# Antibody substitutions against a Bacteroidota metal-binding protein

Target, a metal-binding protein from Bacteroidota: MIQHIEISNSELYGKIRQREIRWAGNRKLKIYGTLNCGSGKRMKKENRVFFYSLDEAKLYGFRPCGHCMRT

Starting antibody Fv: VH: EVQLVESGGGLVQPGGSLRLSCAASGFTESDSFLHWVRQAPGKGLEWVASIATWWLLASYADSVKGRFTISADTSKNTAYLQMNSLRAEDTAVYYCAREGEYDPDNNYGFVYWGQGTLVTVSS VL: DIQMTQSPSSLSASVGDRVTITCRASQSIGNYLAWYQQKPGKAPKLLIYSASSLQSGVPSRFSGSRSGTDFTLTISSLQPEDFATYYCQQELTNTAPLTFGQGTKVEIK

Structure prediction before any mutation:
Amino acid sequence: MIQHIEISNSELYGKIRQREIRWAGNRKLKIYGTLNCGSGKRMKKENRVFFYSLDEAKLYGFRPCGHCMRT
Amino acid sequence: EVQLVESGGGLVQPGGSLRLSCAASGFTESDSFLHWVRQAPGKGLEWVASIATWWLLASYADSVKGRFTISADTSKNTAYLQMNSLRAEDTAVYYCAREGEYDPDNNYGFVYWGQGTLVTVSS
Amino acid sequence: DIQMTQSPSSLSASVGDRVTITCRASQSIGNYLAWYQQKPGKAPKLLIYSASSLQSGVPSRFSGSRSGTDFTLTISSLQPEDFATYYCQQELTNTAPLTFGQGTKVEIK
């Protein structure tokens, strides 16, 4: 789990570009979703975290966003 | 009609500054990777800078770090390249290019390109 | 940093010839490679993405392939409109800068 406040913009850009991270979460609300989720874009940087996989997000106790994780 | 249009090129002295604009139109989505690529006269393509528009995350070539700043105004569908401390070797045609809609599972190349704008850095 | 070595730097061929252009990465880049065509006075045009996927609207005579760190662009039957310079580009970023090959100029006899 990567905290947005602990990673440089350049390194974060590369991890997104290379598909190393594909999921974001709100560590206060314990919700995860896609990187381009509208709710995820509006959250404060200090609450934003990133995951390498859905299994990692679930391991940390995050639940899916009801908006962007609908299937 | 999907279009990218660069503007702001011109003649500038070494040490000077210039701001390039890349106006996008005809896109249904605002979130993408947008790139500046330059080509010196008679030379190959050189990547300059990129931005992921949804968090304004930027990356730069080593040759321009600290001198150039890429930014975007998503409300205007426009990206910018602020070029400071210009050098003769920055003389080039500057293209903006854009990927398609962000796809978490796939990389696509630079699908959309503007026509380019010429920057000349000369005494 | 990842270096992209493109060969040949130029070639001449006749209409109908099979043309191959090679690009070698200095380290593994997976399938993160694209091919572009550029005609004089014009912006580059995407031909191939992800090493081998043909971009929409590109003629089927163009194809891309990968063997390890070696990538090949093939034009199966050269046409007069294929006179251009061709560039490969690795698509990795931030931990390795985006890098173009130096280009291959294709001249029609």

Antibody residues are marked HC (heavy chain) or LC (light chain) and numbered sequentially along each chain. Unmarked residues belong to the target.

The site centers on a helix carrying Tyr13, Ile16 and Arg17. Nearby lie a hydrophobic patch around Leu35 and Phe50, and the basic residues Arg19, Arg22 and Lys41. All structures and binding outcomes here come from computer prediction, not measurement. Each variant is built on and compared with the baseline, the best design so far.

## Variant 1

What follows from HC alanine 52 to isoleucine, HC aspartate 105 to proline and LC alanine 96 to glycine? HC Ala52 rests against Tyr13, HC Asp105 forms a salt bridge with Arg22, and LC Ala96 has no stable target contact.

Prediction: The variant ranks about level, and the baseline stays. HC Ile52 reaches Ile16 as well as Tyr13, while HC Pro105 gives up the salt bridge. Gains and losses may cancel.

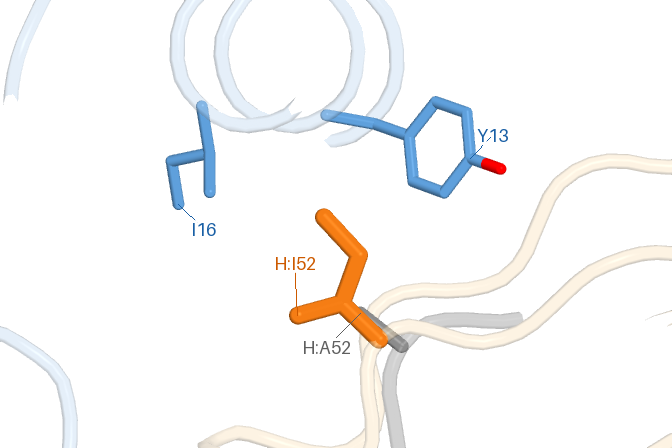
HC alanine 52 to isoleucine beside Tyr13 and Ile16, with the old side chain gray, the new one orange and target residues blue. In every panel, a dashed line is a polar contact in that particular model; the description keeps to bonds found in a majority of the models.

## Variant 2

How do HC phenylalanine 33 to threonine, HC aspartate 103 to glutamate and HC proline 104 to tyrosine fare? HC Phe33 lies against Tyr13 and Arg17, and the other two make backbone hydrogen bonds to Arg19.

Prediction: This is a poorer predicted binder, with no reliable placement on the target. Losing an aromatic ring or a loop-stiffening proline could be responsible.

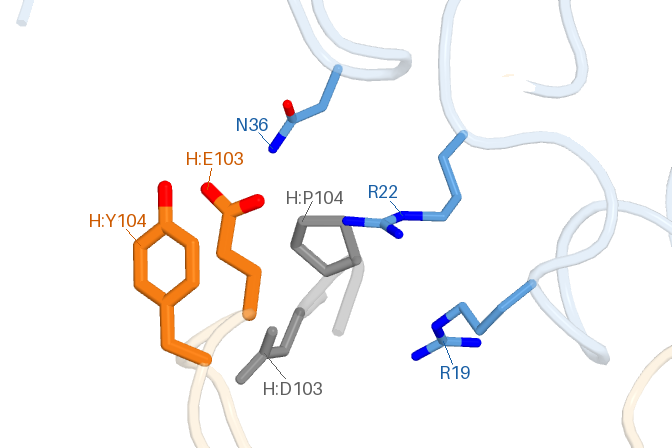
HC aspartate 103 to glutamate and HC proline 104 to tyrosine, superimposed near Arg19, Arg22 and Asn36.

## Variant 3

What about HC aspartate 31 to asparagine, HC alanine 52 to isoleucine and HC tryptophan 55 to tyrosine? HC Asp31 pairs with Lys41, HC Ala52 touches Tyr13, and HC Trp55 sits against Ile16, Leu35, Arg48 and Phe50.

Prediction: The variant comes out ahead and becomes the baseline. HC Tyr55 keeps the packing on Ile16, Arg48 and Phe50 and hydrogen-bonds to the Leu35 backbone. HC Ile52 adds Ile16, while HC Asn31 loses the salt bridge. A ring with a polar tip plausibly suits this patch, though no substitution is tested alone.

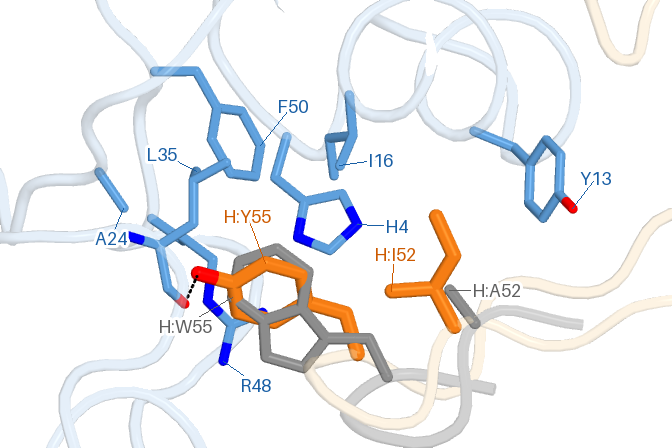
HC tryptophan 55 to tyrosine and HC alanine 52 to isoleucine among Tyr13, Ile16, Leu35, Arg48 and Phe50.

## Variant 4

What comes of HC phenylalanine 110 to asparagine with LC leucine 92 to asparagine? HC Phe110 makes no lasting target contact, and LC Leu92 leans on Gln18.

Prediction: The calculation disfavors the pair and finds no dependable binding geometry. Both substitutions replace hydrophobic bulk with a small amide, perhaps weakening support for the loops.

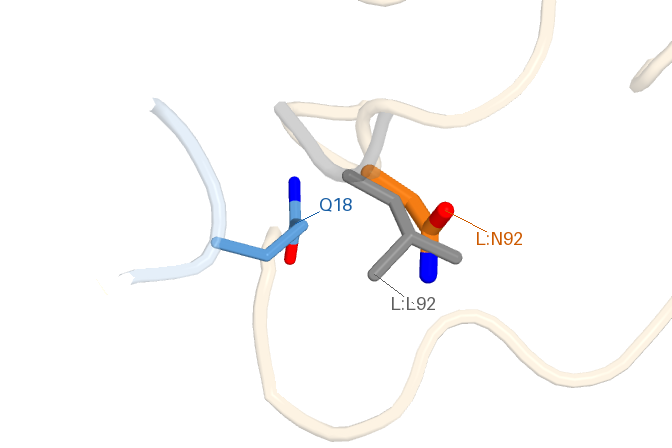
LC leucine 92 to asparagine, superimposed beside Gln18.

## Variant 5

How does the antibody respond to HC tyrosine 102 to glutamate and LC leucine 92 to tyrosine? The old residues rest on Arg19 and Gln18, respectively.

Prediction: The modelled interaction gets much weaker, and the complex is poorly defined. Despite nearby arginines, a charge at HC 102 may sit badly beside Leu35. The bulkier LC Tyr92 could also interfere.

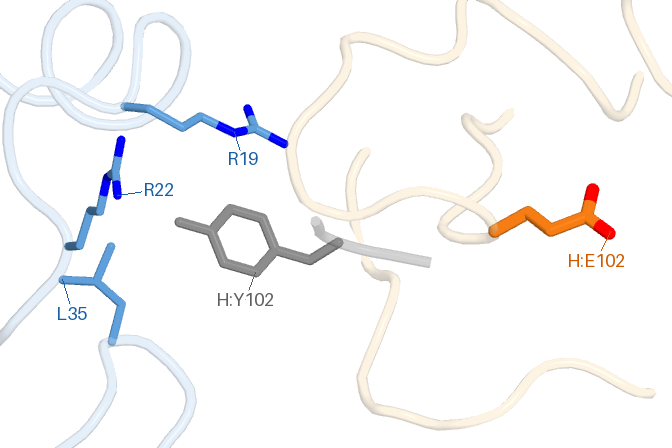
HC tyrosine 102 to glutamate, superimposed near Arg19, Arg22 and Leu35.

## Variant 6

Where do HC asparagine 106 to phenylalanine and LC glutamate 91 to glutamine lead? The old residues make backbone hydrogen bonds with Arg19 and Arg17, respectively.

Prediction: The ranking hardly moves, so neither is kept. HC Phe106 retains its bond, as a main-chain contact can when the side chain changes. LC Gln91 only grazes Arg17.

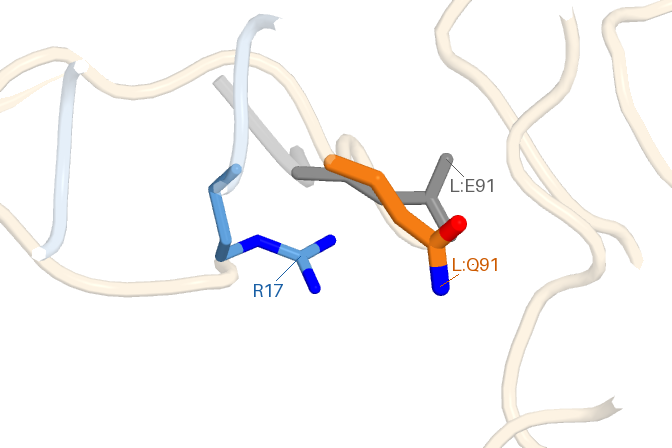
LC glutamate 91 to glutamine beside Arg17.

## Variant 7

What is the effect of LC glutamate 91 to asparagine and LC threonine 93 to lysine? LC Glu91 has its backbone bond with Arg17, and LC Thr93 brushes Gly14 and Gln18.

Prediction: The calculation has no clear preference, and the baseline stands. LC Asn91 skims Arg17, LC Lys93 skims Gln18, and LC Leu92 loses its packing. These baseline contacts seem to contribute little.

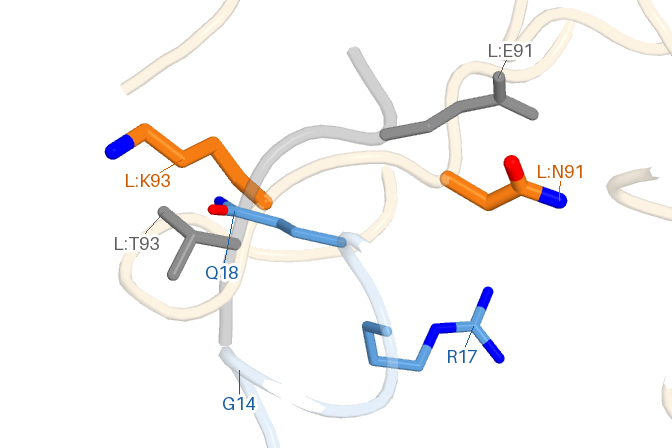
LC threonine 93 to lysine and LC glutamate 91 to asparagine near Gly14, Arg17 and Gln18.

## Variant 8

What happens with HC aspartate 103 to glutamate, HC aspartate 105 to tyrosine and LC asparagine 94 to threonine? HC Asp103 has a backbone bond to Arg19, HC Asp105 pairs with Arg22, and LC Asn94 lightly touches Ser10 and Gly14.

Prediction: The modelled interaction is about as strong, and nothing is carried forward. HC Glu103 keeps the bond, HC Tyr105 lies against Arg22, and LC Thr94 meets Gly14. The salt bridge appears replaceable.

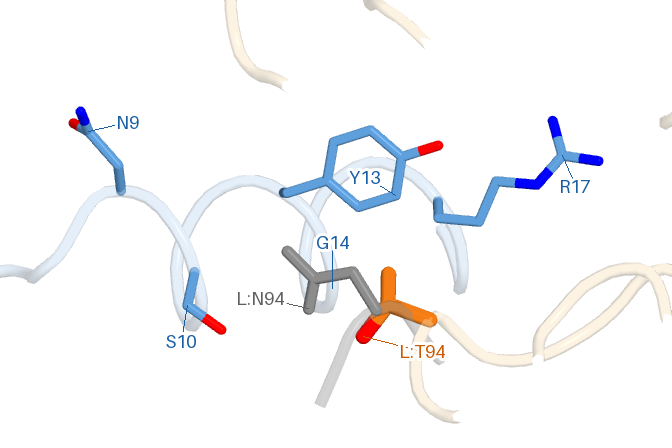
LC asparagine 94 to threonine near Ser10, Tyr13 and Gly14.

## Variant 9

How do HC tyrosine 55 to threonine and HC asparagine 106 to aspartate compare with the baseline? HC Tyr55 contacts Ile16, Leu35, Arg48 and Phe50, while HC Asn106 bonds to Arg19 through the backbone.

Prediction: The variant ranks far lower, without a trustworthy pose. Threonine is probably too short to span the patch the ring covers.

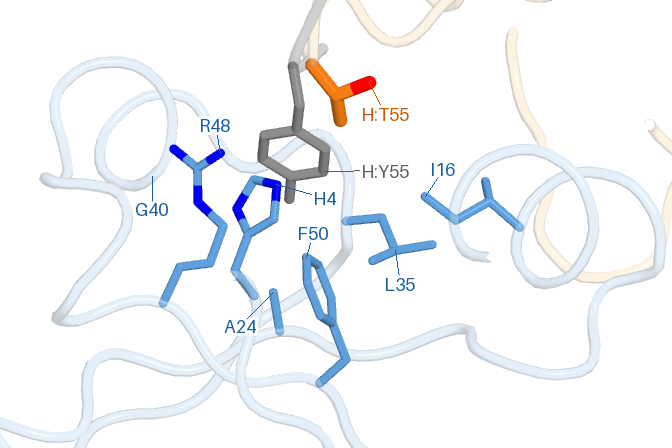
HC tyrosine 55 to threonine among Ile16, Leu35, Arg48 and Phe50.

## Variant 10

What if HC tyrosine 55 to threonine accompanies LC threonine 95 to leucine? HC Tyr55 covers the Ile16 and Phe50 patch, and LC Thr95 just reaches Ser10.

Prediction: This variant falls behind, its placement uncertain. Two setbacks sharing HC Thr55 point to the missing ring as the likely cause.

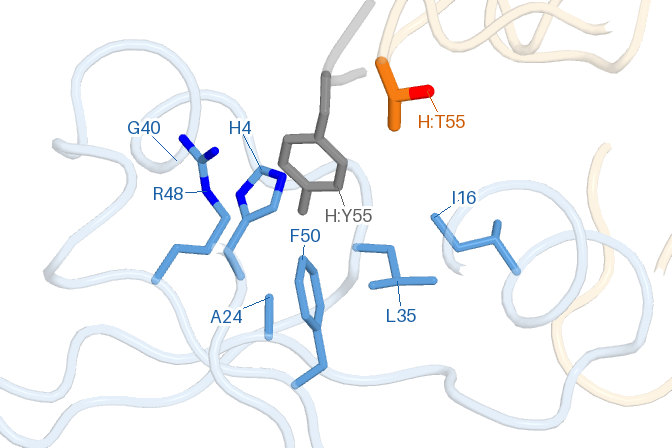
HC tyrosine 55 to threonine near Ile16, Ala24, Leu35 and Phe50.

## Variant 11

What results from HC isoleucine 51 to proline and HC tyrosine 108 to glutamate? Neither old residue consistently touches the target.

Prediction: It is a much poorer predicted binder, with no settled pose. Direct contacts do not explain this. Proline may distort the strand leading into the loop that carries HC Ile52 and HC Tyr55.

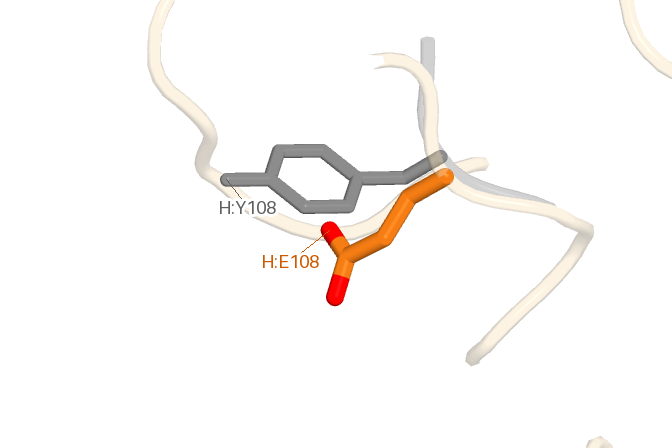
HC tyrosine 108 to glutamate, superimposed, with no target residue close enough to draw.

## Variant 12

What do HC isoleucine 52 to leucine, HC tyrosine 55 to arginine and HC serine 59 to threonine do? HC Ile52 and HC Ser59 both touch Tyr13, the former also Ile16, and HC Tyr55 lies against Ile16, Arg48 and Phe50.

Prediction: The calculation strongly disfavors the set and cannot place it reliably. HC Arg55 would bring positive charge into a largely hydrophobic patch beside Arg48, though the other substitutions may contribute.

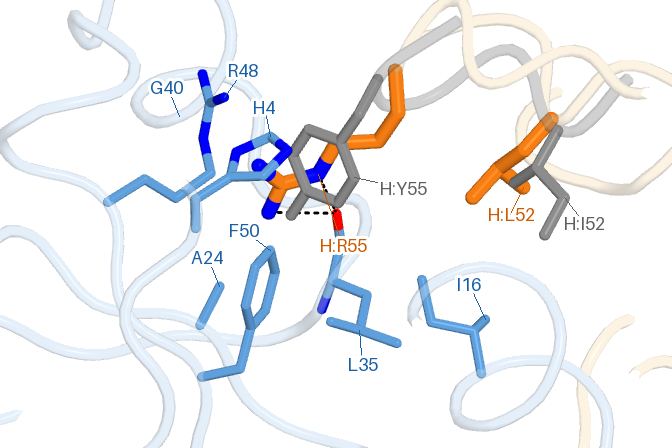
HC tyrosine 55 to arginine and HC isoleucine 52 to leucine near Ile16, Leu35, Arg48 and Phe50.

## Variant 13

How do HC tyrosine 102 to isoleucine and LC glutamate 91 to aspartate perform? HC Tyr102 rests on Arg19, and LC Glu91 has a backbone bond with Arg17.

Prediction: The modelled interaction gets much stronger, making this the baseline. HC Ile102 packs against Leu35, and LC Asp91 forms a salt bridge with Arg17. Elsewhere, HC Glu29 pairs with Lys41, and HC Asn31 hydrogen-bonds with Leu35 and Asn36. Nonpolar packing and a better-placed charge may both help, but their shares cannot be separated.

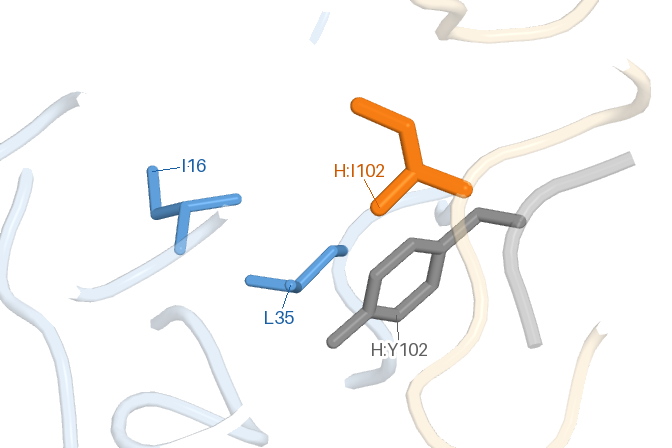
HC tyrosine 102 to isoleucine, superimposed beside Ile16 and Leu35.

## Variant 14

What follows from HC aspartate 103 to glycine and LC tyrosine 32 to histidine? HC Asp103 grazes Arg19, and LC Tyr32 has no stable target contact.

Prediction: The pair comes out far behind. Neither new residue holds the target, and HC Asp105 and LC Thr93 lose Arg22 and Arg17, respectively. Glycine may loosen the loop, since those losses alone seem too small an explanation.

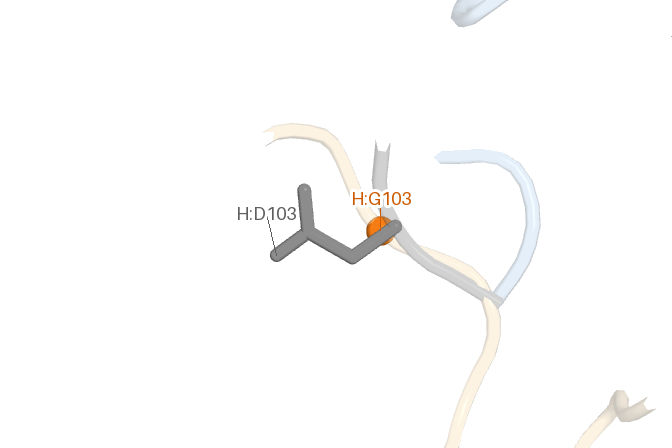
HC aspartate 103 to glycine, with no target residue close enough to draw.

## Variant 15

What about HC tryptophan 54 to phenylalanine, HC aspartate 103 to glycine and HC aspartate 105 to proline? HC Trp54 covers Asn36, Cys37, Gly38 and Lys41, HC Asp103 brushes Arg19, and HC Asp105 pairs with Arg22.

Prediction: The variant ranks much lower. HC Phe54 retains only Lys41, and the other two make no lasting contact. The smaller ring and the recurring glycine are both plausible causes.

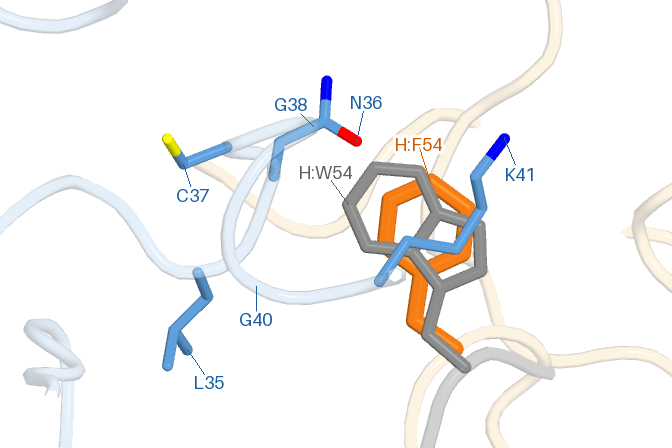
HC tryptophan 54 to phenylalanine near Asn36, Cys37, Gly38 and Lys41.

## The resulting design

Variant 13 is the best overall, a far better predicted binder than the start, with a moderately confident interface. It carries HC Asn31, HC Ile52, HC Tyr55, HC Ile102 and LC Asp91.

Final sequence: VH: EVQLVESGGGLVQPGGSLRLSCAASGFTESNSFLHWVRQAPGKGLEWVASIITWYLLASYADSVKGRFTISADTSKNTAYLQMNSLRAEDTAVYYCAREGEIDPDNNYGFVYWGQGTLVTVSS VL: DIQMTQSPSSLSASVGDRVTITCRASQSIGNYLAWYQQKPGKAPKLLIYSASSLQSGVPSRFSGSRSGTDFTLTISSLQPEDFATYYCQQDLTNTAPLTFGQGTKVEIK

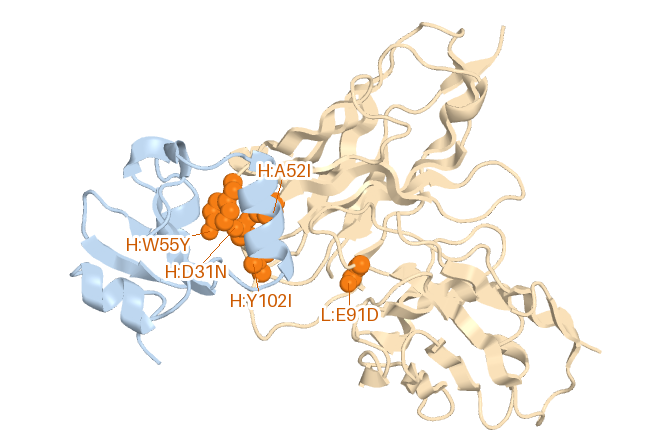
The final complex, target pale blue and antibody pale orange, with side chains that differ from the start as orange spheres.

## What this target wants

The predictions favor nonpolar cover for Tyr13, Ile16 and Leu35, supplied by HC Phe33, HC Ile52, HC Leu57 and HC Ile102. They favor an aromatic at HC 55, with tyrosine also bonding to the Leu35 backbone, and broad tryptophan packing at HC 54. Acidic side chains complement the basic residues: LC Asp91 and HC Glu99 at Arg17, HC Glu29 at Lys41 and, more dispensably, HC Asp105 at Arg22.

The calculations argue against small or positive side chains at HC 55, glutamate at HC 102, glycine at HC 103, proline at HC 51 and replacing LC Leu92. Each warning comes from combined substitutions, so blame for any single one remains an inference.